# Antibody Fv design against PqqD

The target is the pyrroloquinoline quinone biosynthesis peptide chaperone PqqD, from Comamonadaceae.

Target sequence: MSPPETAFPDLTETPALPRLSRRLRLQYEPAQGRWVLLYPEGMVQLNDSAAEILRRCDGRHTVADIVGELEALFDTRGIATQVQSLIDEGTRRGWLD

Starting Fv, numbered sequentially along its heavy (H:) and light (L:) chains: VH: EVQLQQSGPGLVKPSQTLSLTCAISGDSITRTARYWNWIRQSPSRGLEWLGRTYYRSSWNNDYAVSVKSRITINPDTSKNQFSLQLNSVTPEDTAVYYCARGVEYYSGGQLLYLFPVWGQGTMVTVSS VL: QAVVTQPASVSGSPGQSITISCTGTSSDVGRNFIASWYQQHPGKAPKLIIYENFLRRSGISYRFSGSKSGNTASLTISGLQAEDEANYYCSSAQSLNSFGGGTKVTVL

Every structure and binding outcome described here was computed, not measured.

## Trial 1: H:Arg101Lys/H:Tyr105Lys

H:Arg101Lys/H:Tyr105Lys underperformed the starting design in silico. In CDR-H3, one replacement kept a positive charge and the other added one in place of an aromatic ring. Neither design had a reliable placement on the target, so contacts could not explain the result.

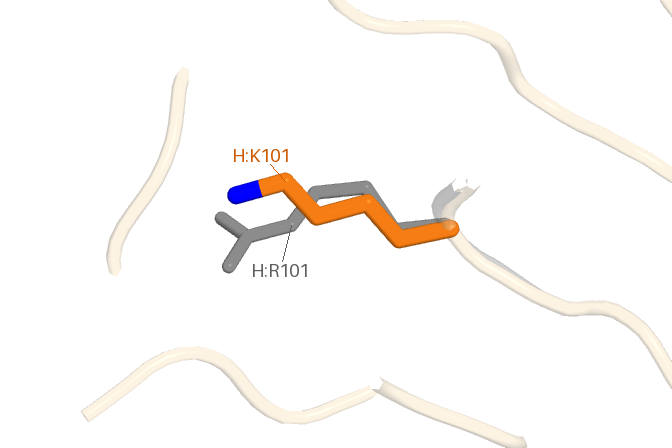
H:Arg101Lys/H:Tyr105Lys, with the old binder overlaid on the new pose, old side chains in gray and new ones in orange; target residues, blue elsewhere, are too distant to appear. These views use one predicted model apiece and draw its polar contacts as dashes; the text goes by what most predictions agree on, which may be fewer bonds.

## Trial 2: H:Arg101Leu/H:Val103Glu

H:Arg101Leu/H:Val103Glu also underperformed the start in silico. Removing a positive charge and adding a negative one made CDR-H3 more acidic, but the binding mode remained uncertain.

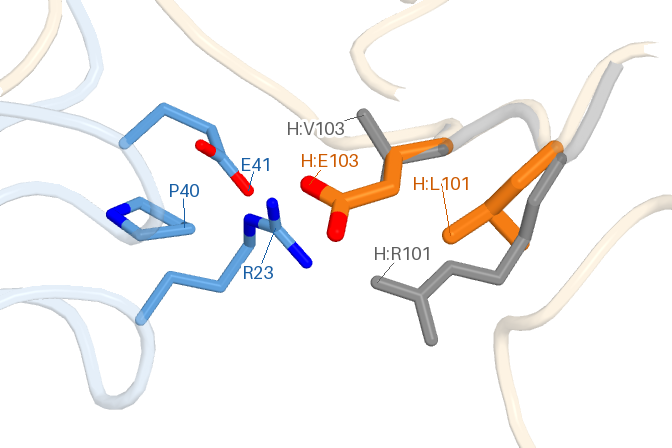
H:Arg101Leu/H:Val103Glu near target Arg23, Pro40 and Glu41, with the old binder overlaid on the new pose.

## Trial 3: L:Leu55Tyr

With L:Leu55Tyr, the design underperformed in silico. A larger, aromatic side chain in CDR-L2 produced no trustworthy pose from which to read a cause.

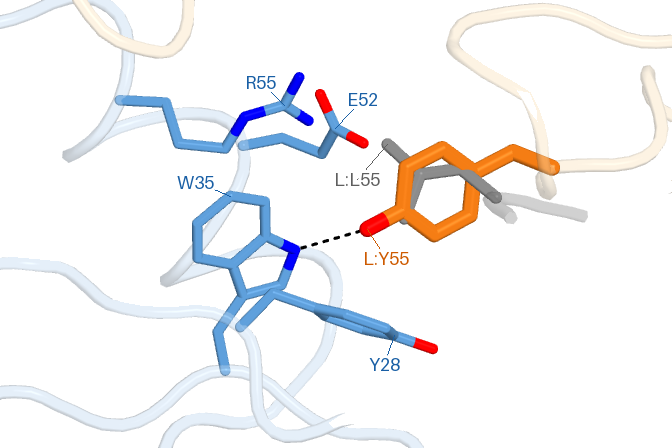
L:Leu55Tyr with target Tyr28, Trp35, Glu52 and Arg55.

## Trial 4: H:Tyr105Phe

H:Tyr105Phe underperformed in silico. It removed only a hydroxyl from CDR-H3, and with the pose still unresolved, that group's role was unclear. The start remained the best design so far.

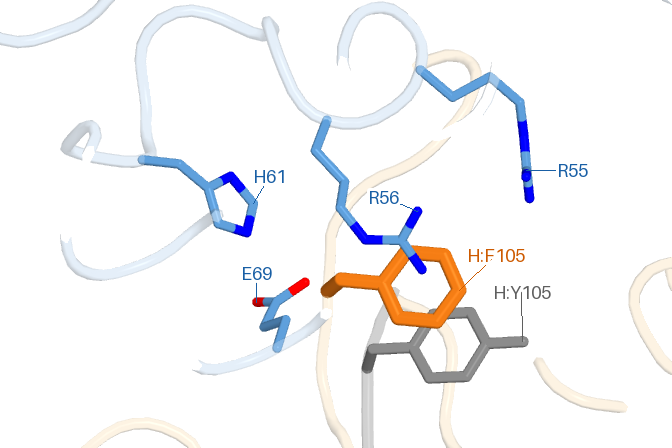
H:Tyr105Phe with target Arg55, Arg56, His61 and Glu69.

## Trial 5: H:Tyr106Glu

H:Tyr106Glu outperformed the start in silico and was carried forward. The Fv now took a credible pose, in which the new CDR-H3 carboxylate formed a salt bridge with Arg60 in a target loop. Tyrosine cannot offer that charge pairing, which plausibly helped fix the orientation.

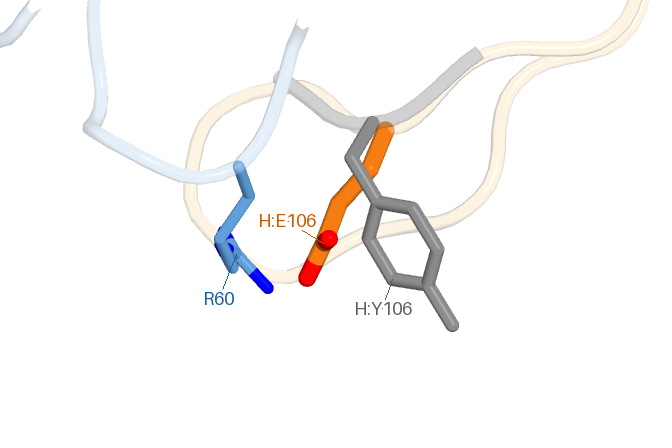
H:Tyr106Glu with target Arg60.

## Trial 6: L:Ser95Asn

L:Ser95Asn roughly matched the best design so far in silico and was not kept. Neither polar side chain engaged the target consistently from CDR-L3. Elsewhere, a hydrogen bond from the H:Gly26 backbone to target Arg77 disappeared at no evident cost.

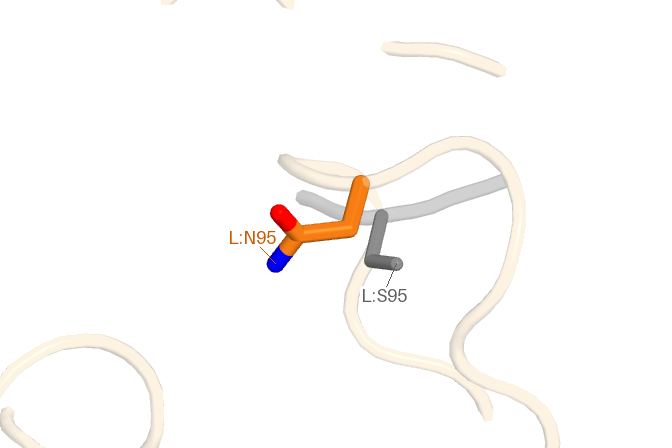
L:Ser95Asn, with no target residue near enough to draw.

## Trial 7: H:Gln110His/L:Arg57Met

H:Gln110His/L:Arg57Met outperformed the best design so far by a wide margin in silico, and both replacements were carried forward. H:110, in CDR-H3, had no lasting target contact before or after. In CDR-L2, L:Arg57 had donated a hydrogen bond to the backbone of target Leu73, whereas methionine lay against the side of a helix at Leu73 and Phe74. A flexible nonpolar chain probably suited that hydrophobic patch better than a charged one, although the trial did not separate the two replacements.

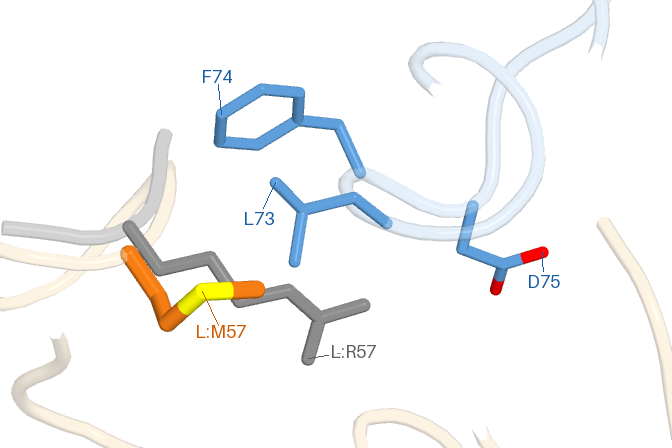
L:Arg57Met with target Leu73, Phe74 and Asp75.

## Trial 8: H:Glu104Ser/H:Leu111Lys

H:Glu104Ser/H:Leu111Lys made little difference in silico and was dropped. Within CDR-H3, H:104 only grazed target Glu69 as either residue, and H:111 made no persistent contact. Such peripheral positions may explain why the shift in charge was tolerated.

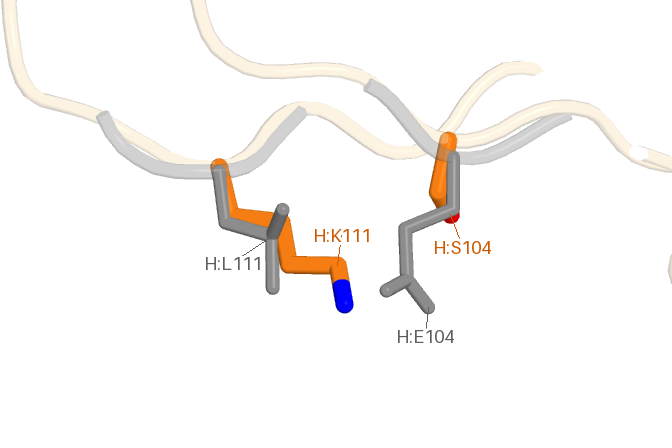
H:Glu104Ser/H:Leu111Lys, with no target residue within drawing range.

## Trial 9: L:Phe54Ser

L:Phe54Ser underperformed in silico. The CDR-L2 phenylalanine had rested against target Tyr28, on a strand, and Pro30, in a loop. Serine merely brushed Tyr28, suggesting that these target rings needed a broad nonpolar partner.

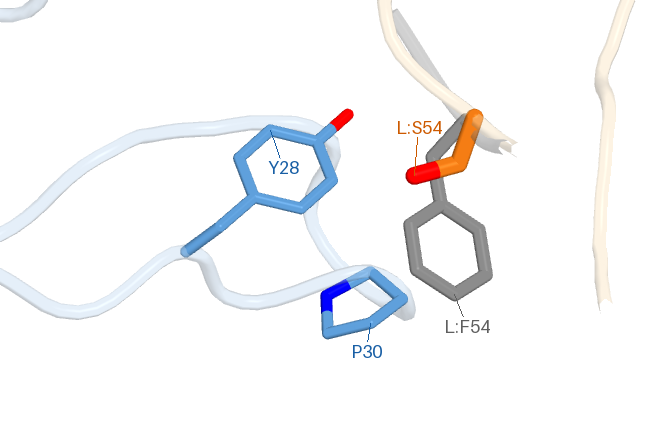
L:Phe54Ser with target Tyr28 and Pro30.

## Trial 10: H:Gly26Asp/H:Pro116Asp

In silico, H:Gly26Asp/H:Pro116Asp underperformed badly. H:Gly26 in CDR-H1 had been at the edge of target Arg77, and H:Pro116 in CDR-H3 had leaned on target Leu73. The variant lost its defined pose. A carboxylate beside leucine could have been costly, but so could changing the backbone preferences of either glycine or proline.

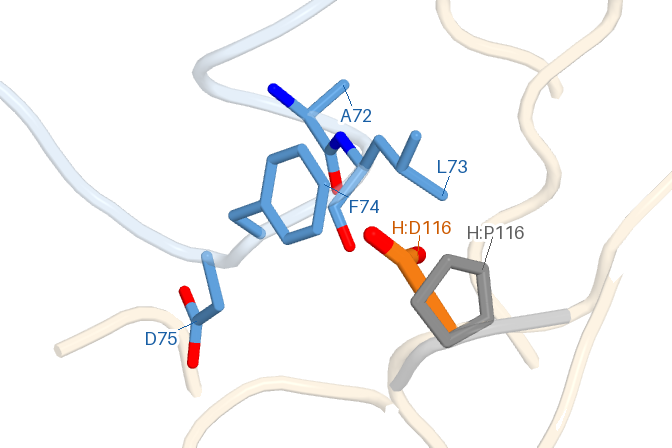
H:Pro116Asp with target Ala72, Leu73, Phe74 and Asp75, the variant overlaid on the earlier design's pose.

## Trial 11: H:Arg31Tyr/H:Pro116Leu

H:Arg31Tyr/H:Pro116Leu underperformed by a large margin in silico. In CDR-H1, a salt bridge to target Glu71 gave way to tyrosine lying against target Arg77, while leucine preserved the proline's contact with target Leu73. Packing was also lost between H:Arg34 and target Ala72, L:Tyr51 and target Phe74, and L:Phe54 and target Pro30. The interface seemed to loosen across both chains, and either replacement could have been responsible.

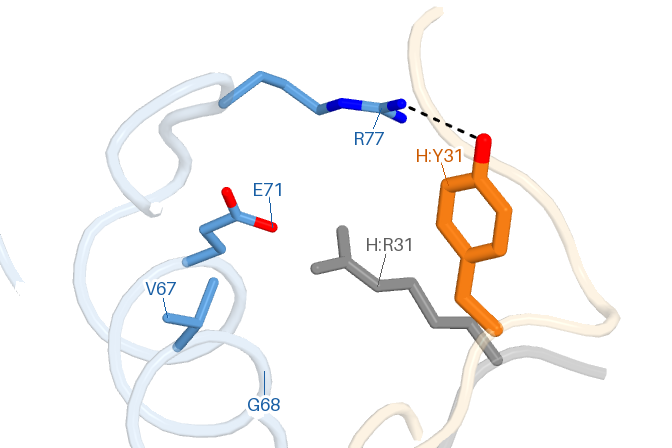
H:Arg31Tyr with target Val67, Gly68, Glu71 and Arg77.

## Trial 12: H:Arg34Gln/L:Leu55Val

The design carrying H:Arg34Gln/L:Leu55Val underperformed severely in silico. H:Arg34, in CDR-H1, had hydrogen-bonded to the backbone of target Gly68 and lain against Ala72. L:Leu55 had nestled against target strand residues Tyr28 and Trp35. Both new side chains were shorter and may have lacked the reach, but the pose became too uncertain to tell.

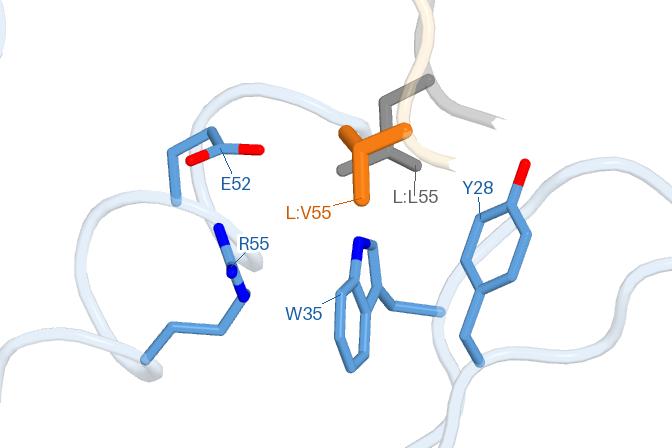
L:Leu55Val with target Tyr28, Trp35, Glu52 and Arg55.

## Trial 13: H:Leu114Phe/L:Leu55Phe

H:Leu114Phe/L:Leu55Phe underperformed in silico. H:114, in CDR-H3, lost its faint contact with target Leu73, while L:Phe55 still met target Tyr28 and Trp35. L:Tyr51 gained packing against target Glu52, and H:Ala33 lost it against target Glu69. The bulkier rings may have shifted the fit, though the contacts singled out neither.

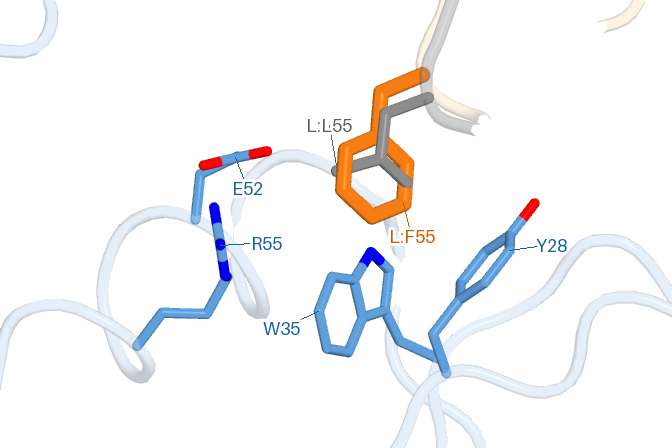
L:Leu55Phe with target Tyr28, Trp35, Glu52 and Arg55.

## Trial 14: H:Glu106Tyr/L:Met57Arg

H:Glu106Tyr/L:Met57Arg greatly underperformed in silico. These reversions removed the acidic partner of target Arg60 and the nonpolar partner of target Leu73 and Phe74, and the model no longer placed the Fv reliably. H:His110 was still present, so it could not sustain the predicted binding alone.

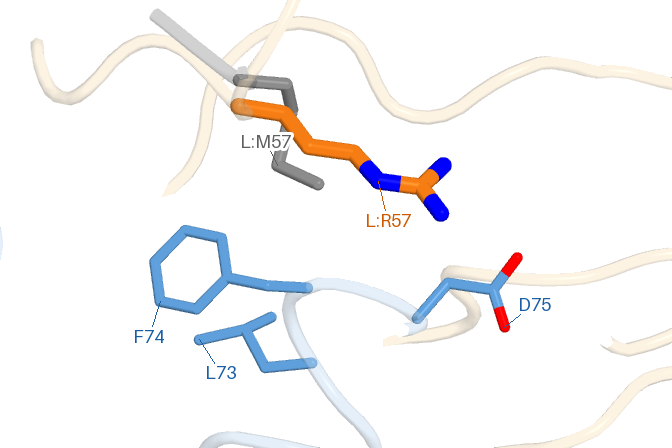
L:Met57Arg with target Leu73, Phe74 and Asp75.

## Trial 15: L:Leu55Ile/L:Met57Ile

L:Leu55Ile/L:Met57Ile underperformed sharply in silico. L:Ile55 stayed against target Tyr28 and Trp35, but L:Ile57 only skimmed target Leu73 and no longer reached Phe74. L:Tyr51 also lost Phe74, while the L:Phe54 backbone gained a hydrogen bond to target Tyr28. Both replacements remained hydrophobic, so shape probably mattered: isoleucine branches next to the backbone and has less reach than methionine.

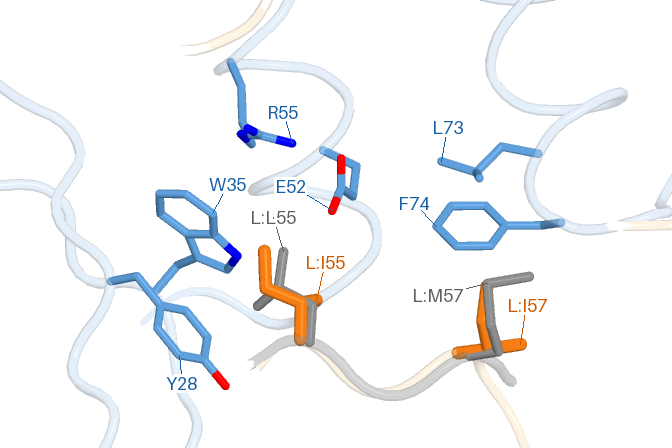
L:Leu55Ile/L:Met57Ile with target Tyr28, Trp35, Leu73 and Phe74.

## Trial 16: H:Arg56Lys

H:Arg56Lys performed about as well in silico as the best design so far and was not adopted. It preserved the charge at a CDR-H2 position that had no regular target contact with either residue.

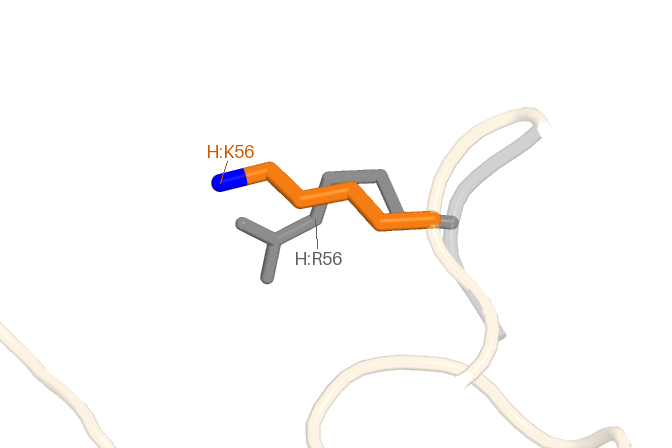
H:Arg56Lys, with no target residue close enough to show.

## Trial 17: L:Ser58Thr

L:Ser58Thr left performance essentially unchanged in silico and was not retained. Both residues made only marginal contact with target Phe74 from CDR-L2, so the extra methyl group apparently added little.

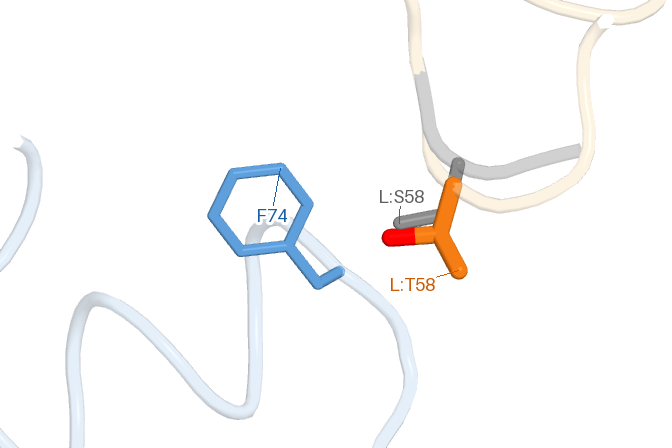
L:Ser58Thr with target Phe74.

## Trial 18: L:Met57Ala

L:Met57Ala underperformed in silico. Alanine kept no stable contact with the target, where methionine had covered Leu73 and Phe74. This single replacement isolated the methionine's contribution and suggested that nonpolar character helped only with enough length to reach the patch.

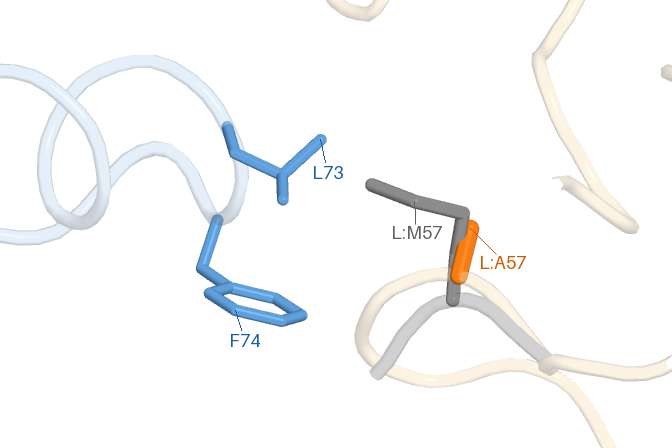
L:Met57Ala with target Leu73 and Phe74.

## The final design

The best design overall came from trial 7 and carried H:Tyr106Glu/H:Gln110His/L:Arg57Met. It far outperformed the start in silico, with a moderately confident predicted interface.

Final sequence: VH: EVQLQQSGPGLVKPSQTLSLTCAISGDSITRTARYWNWIRQSPSRGLEWLGRTYYRSSWNNDYAVSVKSRITINPDTSKNQFSLQLNSVTPEDTAVYYCARGVEYESGGHLLYLFPVWGQGTMVTVSS VL: QAVVTQPASVSGSPGQSITISCTGTSSDVGRNFIASWYQQHPGKAPKLIIYENFLRMSGISYRFSGSKSGNTASLTISGLQAEDEANYYCSSAQSLNSFGGGTKVTVL

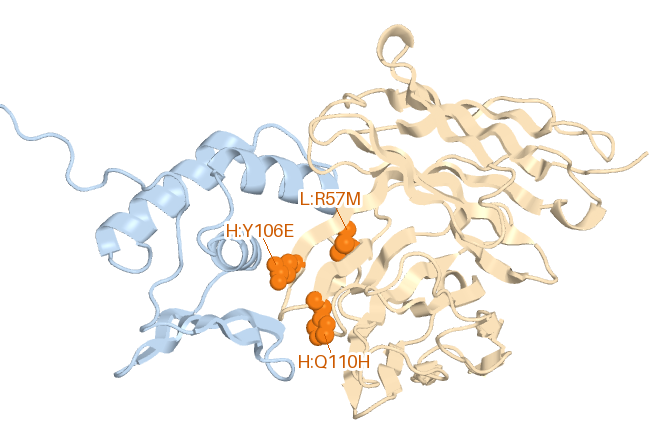
The final complex, with the target in pale blue, the binder in pale orange and side chains that differ from the start as orange spheres.

## What this target wants from a binder

The predictions favored nonpolar cover for the target helix at Ala72, Leu73 and Phe74. L:Met57 supplied a long, flexible side chain there, supported by H:Val103, H:Pro116 and the framework residue L:Tyr51. A second patch, formed by target Tyr28, Pro30 and Trp35, was met by an aromatic ring at L:54 and leucine at L:55.

Around these patches, the models favored complementary charges. H:Glu106 paired with target Arg60, L:Glu52 with target Arg55, H:Arg31 with target Glu71, and H:Arg101 with target Asp75. H:Arg34 and H:Arg101 also hydrogen-bonded to the target backbone at Gly68 and Ala72, respectively. Of these polar contacts, only the gain from H:Glu106 was isolated by a single replacement.

The predictions argued most directly against shrinking L:Phe54 or L:Met57. Designs with arginine or isoleucine at L:57, or with replacements of H:Arg31, H:Arg34, H:Pro116 or L:Leu55 in the docked interface, also fared worse, although paired changes left the individual causes uncertain. Replacements at the rim or away from the target, at H:56, H:104, H:111, L:58 and L:95, offered no clear predicted benefit.